# Minibinder design against a DUF4240 domain-containing protein

The target is a DUF4240 domain-containing protein from *Cellulomonas composti*.

Target sequence: MTLDSEPPATLADFLPQFREYLGMYVPRCTYLSVCAFVAGYRWGAKDDTLGDFSEWMSERVATRPELGWPWLVLCELYPADELPDPVAFTDEQDAQAIEVLFGLLFDYYGISESTH

Starting binder: SPLEEFAEELAEIIERVARAGGFSPERVEELFGPDGAEVYEFYYPYDGDEDSEEAIERIVAFLLERARRFLD

Structure prediction before any mutation:
């Protein structure tokens, strides 16, 4: 019996491993690099099971719905009219933004932390 | 510049995504290809800002050139 063919994991299936071993997947643990990886992985997997994360975020952040989801995620941390440039983030800013991003992705896909 | 450094890193991210998911690199590159829609979302904080649009256009052009090398 041959069980060698494996379908690509969906983003939702992969996210916990990605979060756990982040530094093994991205060249640097920066907010922009993590965002780029997430976008590329979702596209590569053609994962449309839960719809479009960008659309979900724009409904959530109604004040600036025209922004792309990487910027809408930052609206959870900073005033929407004065978003900092993530290229210039300190390590602490990157870590905080990445943590918020994973929280939102887990909520979006319904893989939130288990209840007690 | 910081933008050029990110654009260079993005080409490597495409390869790492493809390896992590077992996807073809061409499929992953479609997201960052000639239409460049996802790049615009990454670096476009304001609608209509000419300086931001110019920077995005330079990033897109750079990524397209790097992606061609990645696919060859």

All structures and binding effects described here are computer predictions, not measurements.

## 1. E30D and P34E

Together, E30D and P34E in the binder's second helix are predicted to be harmful. In the starting design, Glu30 rests against the target's Trp43, and Pro34 has no steady partner. The mutant cannot be placed reliably on the target, so its contacts are unknown. A shorter side chain at 30 or an extra charge at 34 could be responsible.

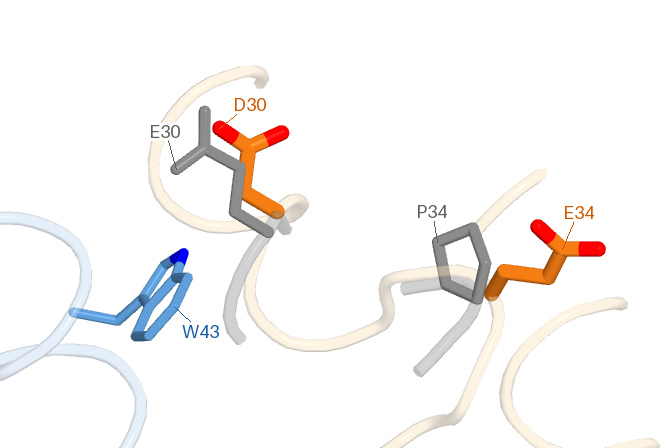
E30D and P34E near the target's Trp43, with old side chains gray, new ones orange and target residues blue. Dashes in these pictures mark polar contacts in a single prediction; some don't hold up in repeat predictions, and the text doesn't count them.

## 2. E9A and L10F

Pairing E9A with L10F in the first helix is predicted to be very harmful, and no dependable complex emerges. The binder's Glu9 lies against the target's Pro27, forms a salt bridge with Arg28 and hydrogen-bonds to Ser33. Alanine can make neither polar interaction. Binder Leu10 only grazes the target's Ala36, and a rigid ring there may also crowd its surroundings.

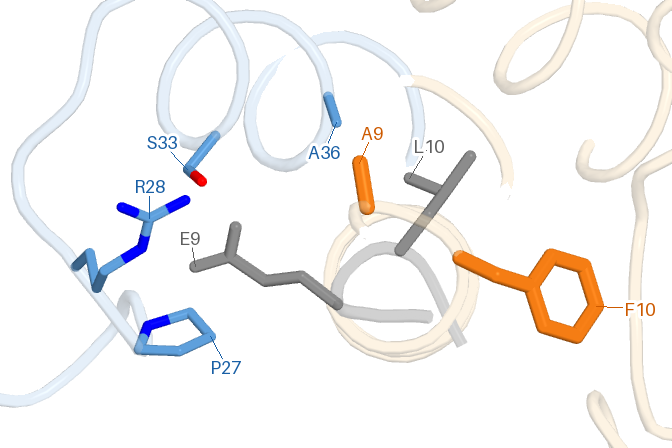
E9A and L10F laid onto the earlier design's pose, with target Pro27, Arg28, Ser33 and Ala36.

## 3. D35V and G36A

D35V with G36A, in the second helix, is predicted to be helpful, and this mutant becomes the best design so far. Neither original residue has a steady target contact. Val35 now packs against the target's Trp43, whose broad ring suits a nonpolar neighbor. The binder's Ala36 makes no lasting contact but may steady the helix, as alanine often does in place of glycine.

Nearby contacts shift too. Binder Pro34 reaches target Trp43, and binder Glu38 hydrogen-bonds to it. Binder Leu31 trades target Ala39 for Gly44, while binder Val28 and Glu41 leave target Gly40 and Gly68, respectively.

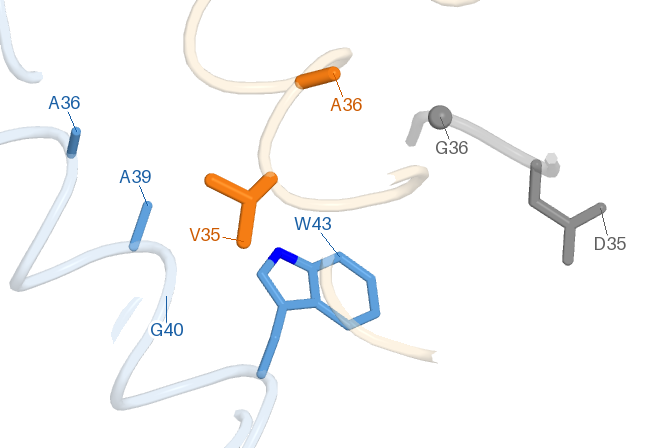
D35V and G36A, with the old binder laid onto the new pose beside target Ala36, Ala39, Gly40 and Trp43.

## 4. L31A and E38M

The prediction for L31A with E38M is harmful. In the second helix, binder Leu31 spans the target's Trp43 and Gly44, whereas alanine reaches only Trp43. Binder Glu38 touches target Ala39 and hydrogen-bonds to Trp43 and Trp69; methionine exchanges these for packing against Ala36 and Pro70. The binder's Val39 also loses target Ala36. Thinner packing at 31 is a plausible cause, though the changes are not tested separately.

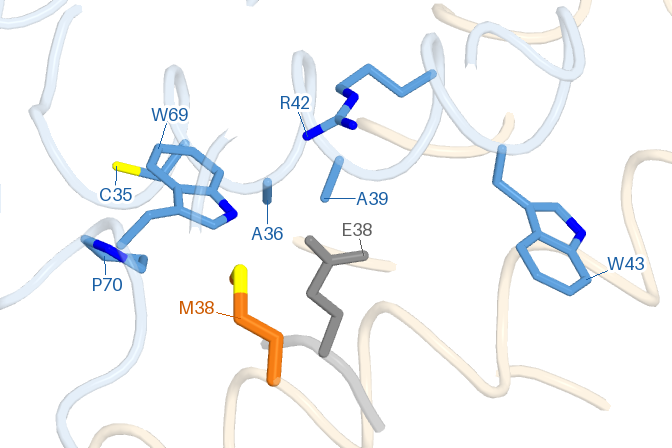
E38M among target residues including Ala36, Ala39, Trp43, Trp69 and Pro70.

## 5. A20R and F23W

A20R and F23W together are predicted to be very harmful, leaving the binding position uncertain. Binder Ala20, late in the first helix, sits against the target's Phe14 and Tyr25. Phe23, in the following loop, lies on target Pro8, Gly44 and Ala45. Both replacements are larger, and a long, charged arginine may fit poorly where a methyl group meets aromatic rings.

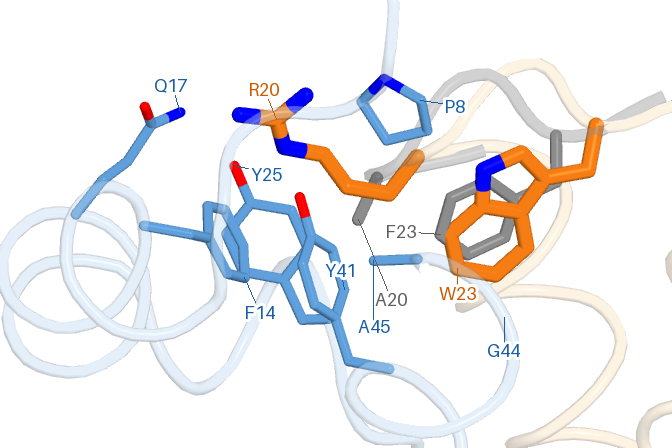
A20R and F23W near target Pro8, Phe14, Tyr25, Gly44 and Ala45.

## 6. I13Y and F23T

Combining I13Y and F23T is also predicted to be very harmful, with no reliable arrangement of the two proteins. From the first helix, binder Ile13 fits among the target's Pro27, Ser33, Ala36 and Phe37, a mostly nonpolar patch that may lack room for tyrosine. Threonine at 23 meanwhile removes the ring that covers target Gly44 and Ala45.

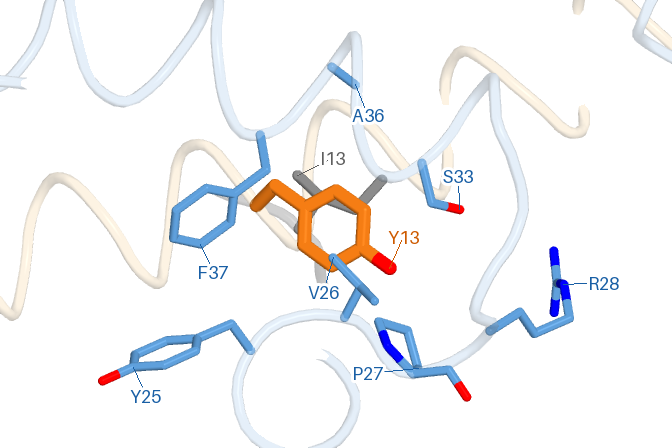
I13Y surrounded by target residues including Pro27, Ser33, Ala36 and Phe37.

## 7. G22H and F23M

The loop changes G22H and F23M are predicted to be strongly harmful, and the complex is no longer well defined. Binder Gly22 has no steady target contact, but glycine allows backbone turns that other residues resist. Methionine keeps position 23 nonpolar, yet lacks the flat face that phenylalanine lays on the target's Gly44 and Ala45.

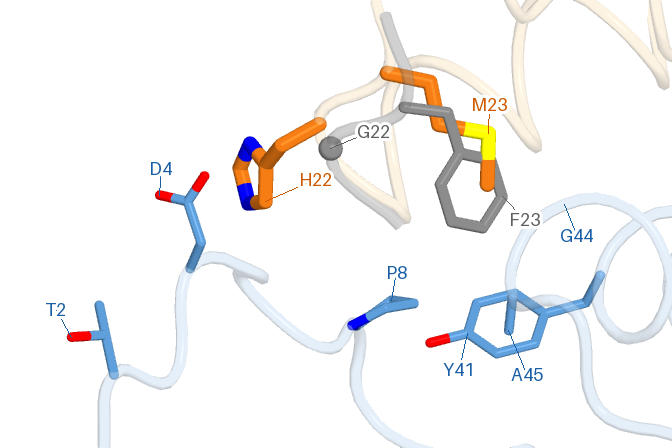
G22H and F23M near target Pro8, Tyr41, Gly44 and Ala45.

## 8. R16Q and G21D

For R16Q with G21D, the predicted effect is very harmful, without a trustworthy bound structure. Binder Arg16 hydrogen-bonds to the backbone of the target's Val26 and lies along Val26 and Pro27. The shorter glutamine may not reach as well. Binder Gly21, which ends the first helix, just brushes target Pro8 and Tyr41, so aspartate could crowd them or disturb the turn.

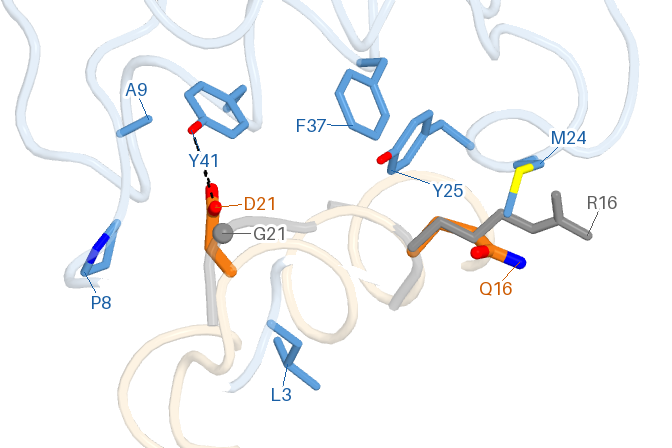
R16Q and G21D near target Pro8, Met24, Tyr25, Phe37 and Tyr41.

## 9. V17A and E38R

V17A plus E38R is predicted to be very harmful; the model cannot settle on a complex. Binder Val17, in the first helix, packs against the target's Phe37, Gly40 and Tyr41, and alanine would probably leave a gap. Arginine at 38 reverses the charge and adds length beside the target's Trp43 and Trp69.

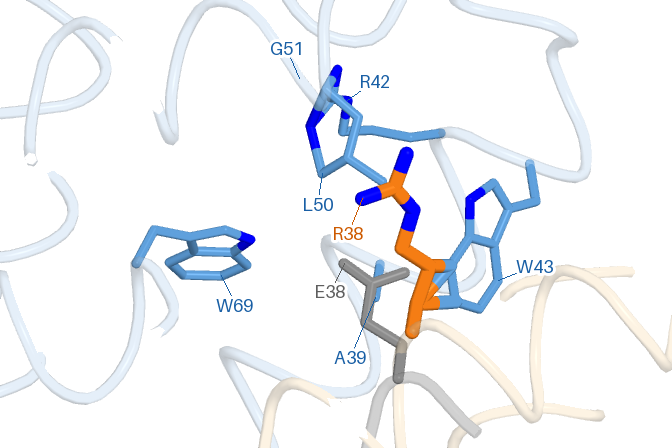
E38R near target Ala39, Arg42, Trp43 and Trp69.

## 10. R16Y and G22L

A very harmful effect is predicted for R16Y with G22L, again without a credible placement. Tyrosine is unlikely to reproduce the flexible reach of binder Arg16 to the target's Val26 backbone, and leucine may strain the loop. Both positions have now been changed in earlier harmful mutants, but never alone.

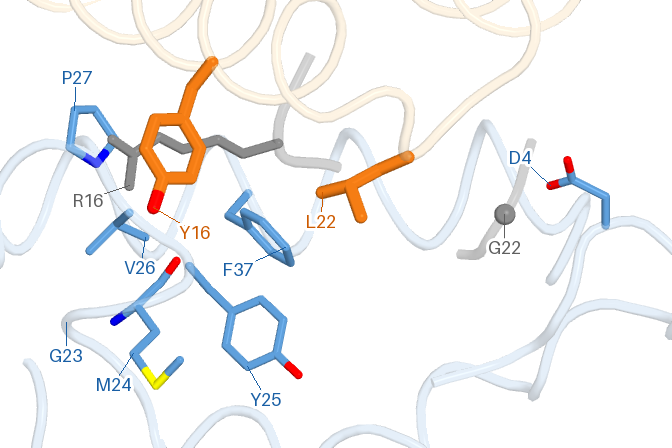
R16Y and G22L laid onto the earlier design's pose, near target Tyr25, Val26, Pro27 and Phe37.

## 11. F23Y and F42L

F23Y with F42L is predicted to be harmless, bringing no clear gain, and is not carried forward. Binder Tyr23 stays on the target's Gly44 and hydrogen-bonds to the Ala45 backbone, though it loses packing on Pro8 and Ala45. In the second helix, Leu42 keeps phenylalanine's contacts with target Leu32, Cys35 and Pro70. It also packs against Tyr31, Trp71 and Pro86, but the backbone hydrogen bond to Trp71 disappears. Preserving a six-membered ring at 23 and nonpolar bulk at 42 seems to be enough.

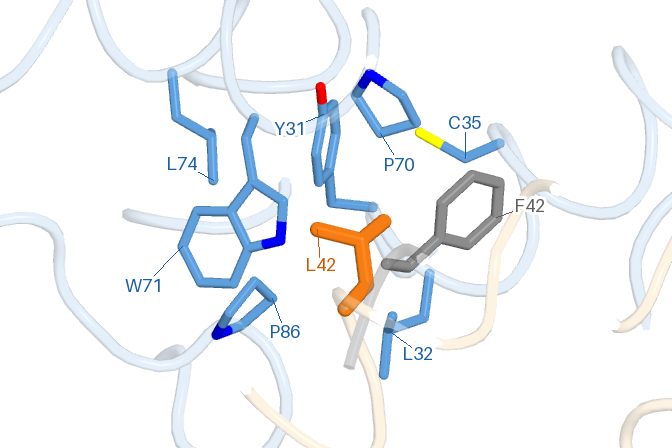
F42L among target Tyr31, Leu32, Cys35, Pro70, Trp71 and Pro86.

## 12. V35A and E38D

Shortening two side chains, with V35A and E38D, is predicted to be harmful. Binder Ala35 loses valine's contact with the target's Trp43. Asp38 still hydrogen-bonds to Trp43 but no longer reaches target Ala39 or Trp69, and binder Phe42 slips off target Cys35. The second helix appears to fill this surface less well.

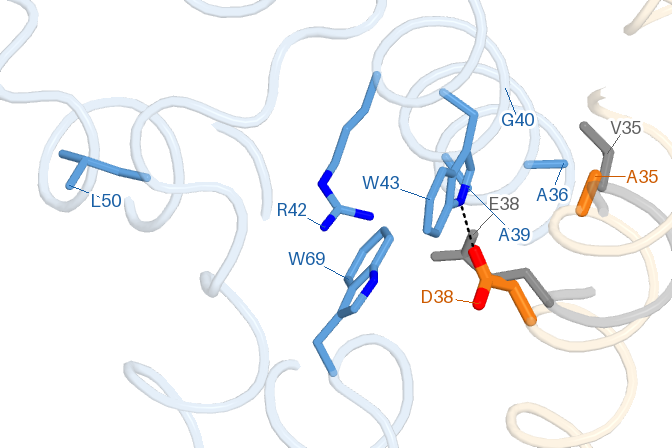
V35A and E38D near target Ala39, Trp43 and Trp69.

## 13. G21N and P45E

The mutant carrying G21N and P45E is predicted to be very harmful and has no well-defined binding position. Binder Pro45, in the loop after the second helix, rests on the target's Trp71. Proline stacks well against aromatic rings, and a flexible, charged glutamate is a poor substitute. Losing the binder's Gly21 may contribute as well.

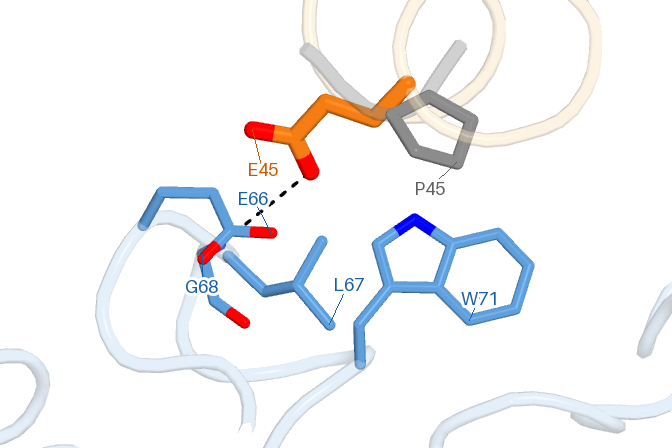
P45E near target Glu66, Leu67, Gly68 and Trp71.

## 14. F6I and E38L

F6I with E38L is predicted to be very helpful, making this the best design so far. In the first helix, Ile6 gives up phenylalanine's contact with the target's Leu32. Leu38 abandons glutamate's hydrogen bonds and its contact with target Ala39, and packs against Cys35 and Ala36. This nonpolar surface plausibly prefers leucine to a partly buried charge, though F6I may share the credit.

Elsewhere, binder Glu12 and Glu30 gain salt bridges with target Arg28 and Lys46, respectively. Binder Arg16 shifts its packing from target Val26 to Phe37, and binder Glu9 loses target Pro27 and Ser33.

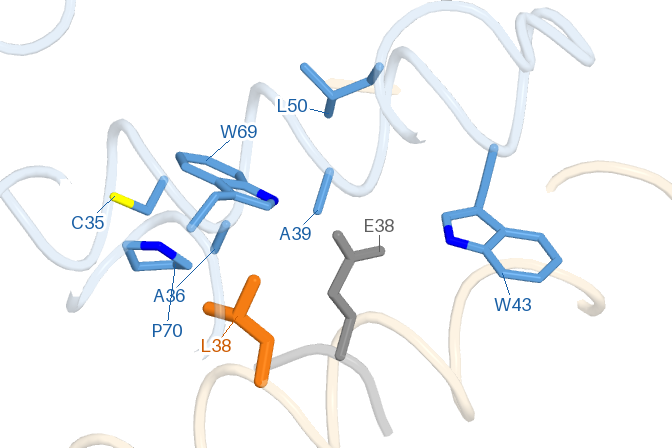
E38L near target Cys35, Ala36, Ala39, Trp43 and Trp69.

## 15. A20L and E41V

Introducing A20L and E41V is predicted to be very harmful, and no convincing complex forms. Binder Ala20 now nestles against the target's Tyr25 and Phe37. Leucine is nonpolar, so any problem here is more likely one of size. In the second helix, binder Glu41 lies against target Trp71 and hydrogen-bonds to it, which valine's side chain cannot do.

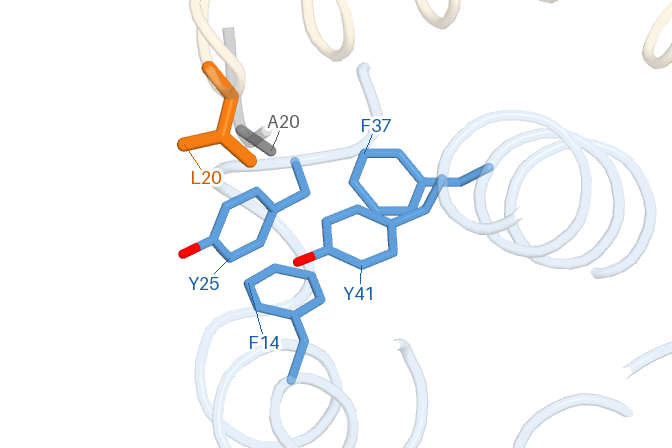
A20L among target Phe14, Tyr25, Phe37 and Tyr41.

## 16. P34S and F70A

P34S and F70A are together predicted to be very harmful. The contacts do not explain this: binder Ser34 touches the target's Trp43 as proline does, and binder Glu9 even regains its hydrogen bond to target Ser33. Position 70, in the binder's third helix, has no steady target contact either way. Removing its ring may weaken the binder's own fold.

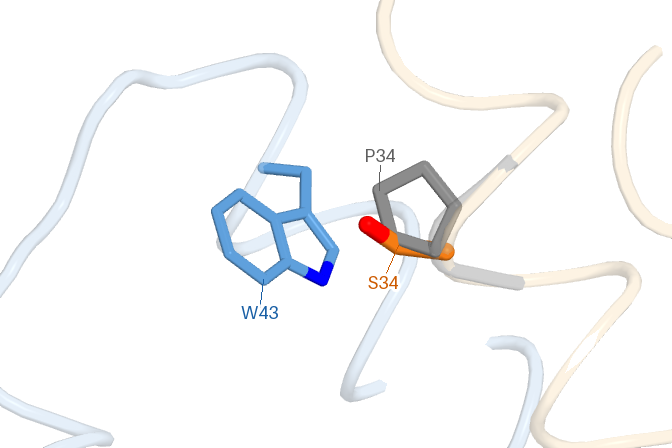
P34S beside the target's Trp43.

## 17. L10V and R27Q

The pair L10V and R27Q is predicted to be helpful and gives the best design so far. Binder position 10 has no steady target contact before or after. In the second helix, Arg27 hydrogen-bonds to the target's Gly44 backbone and packs against Gly44 and Lys46, bringing like charges together. Gln27 only skims Gly44. Relief of that repulsion is one possibility, but valine could equally improve packing within the binder.

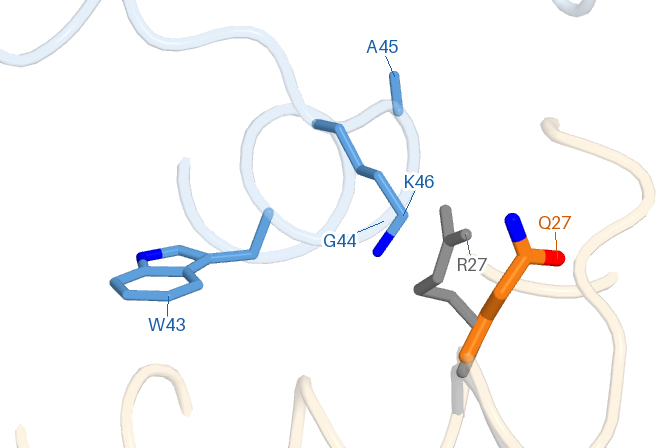
R27Q near target Trp43, Gly44, Ala45 and Lys46.

## 18. P34E and F42A

With P34E and F42A, the prediction is very harmful, and the binder has no reliable placement. Binder Phe42 fills a pocket lined by the target's Tyr31, Leu32, Cys35, Pro70, Trp71 and Pro86. Alanine would leave much of it empty, unlike the leucine tolerated earlier. Glutamate at 34 also puts a charge where proline meets target Trp43.

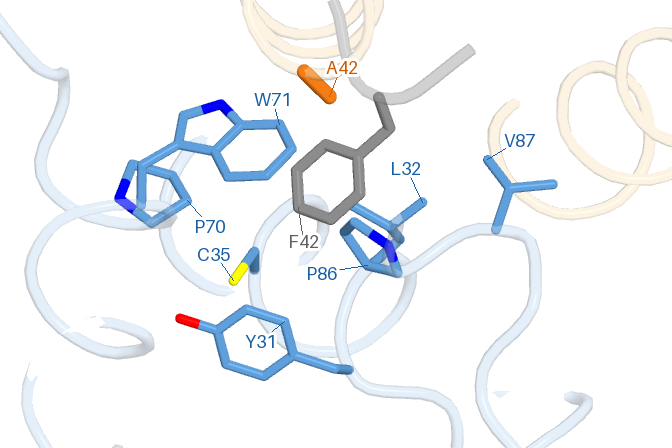
F42A among target Tyr31, Leu32, Cys35, Pro70, Trp71 and Pro86.

## 19. Q27R and E30D

Q27R with E30D is predicted to be harmless, with no clear benefit, and is not kept. Binder Arg27 recovers its contacts with the target's Gly44 and Lys46, including the close approach of like charges. Binder Asp30 preserves the salt bridge to Lys46. Unless the two changes offset each other, this suggests that L10V matters more than R27Q in mutant 17. It also casts suspicion on P34E in mutant 1, although the background differs.

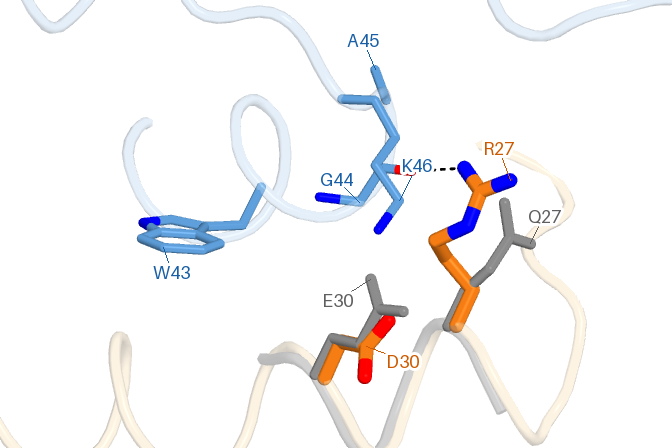
Q27R and E30D near target Trp43, Gly44, Ala45 and Lys46.

## What the predictions favor

The best design overall is mutant 17, which carries F6I, L10V, R27Q, D35V, G36A and E38L. It is predicted to be far better than the starting binder, with a confidently modelled interface.

Final binder: SPLEEIAEEVAEIIERVARAGGFSPEQVEELFGPVAALVYEFYYPYDGDEDSEEAIERIVAFLLERARRFLD

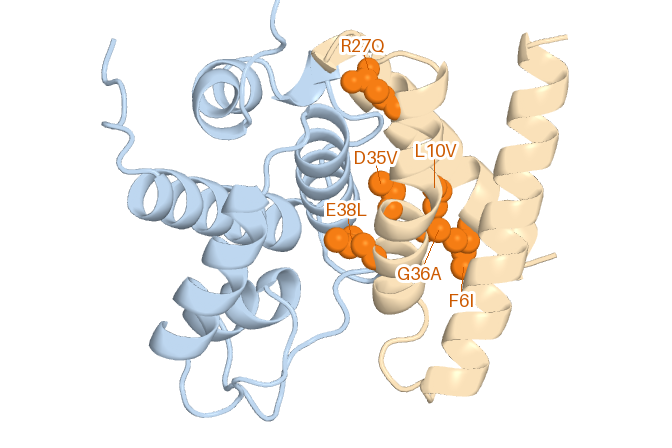
The final complex, with the target pale blue, the binder pale orange and side chains that differ from the start as orange spheres.

Because every mutant carries two changes, preferences at single positions are inferences. The predictions favor a closely fitted nonpolar interface built on the binder's first two helices. In the first, Ile13, Val17 and a small Ala20 surround the target's Phe37, while Arg16 reaches the target backbone at Tyr25 and Val26. In the following loop, position 23 suits phenylalanine or tyrosine over target Gly44.

In the second helix, the predictions favor Leu31 and Pro34 against the target's Trp43, valine at 35, and leucine at 38 against target Cys35 and Ala36. Position 42 calls for a large nonpolar residue, either phenylalanine or leucine. Binder Glu41 and Pro45 meet target Trp71, and binder Val39 and Tyr43 cover target Leu32. Acidic residues suit the edges, with Glu9 and Glu12 facing target Arg28 and either glutamate or aspartate at 30 facing target Lys46.

The predictions argue against bulkier residues at binder positions 13 and 20, alanine at 17, 31 or 42, and a charge at 34, 38 or 45. They also favor leaving Gly21, Gly22 and Phe70 alone, since these may hold the binder in shape despite making little or no contact with the target.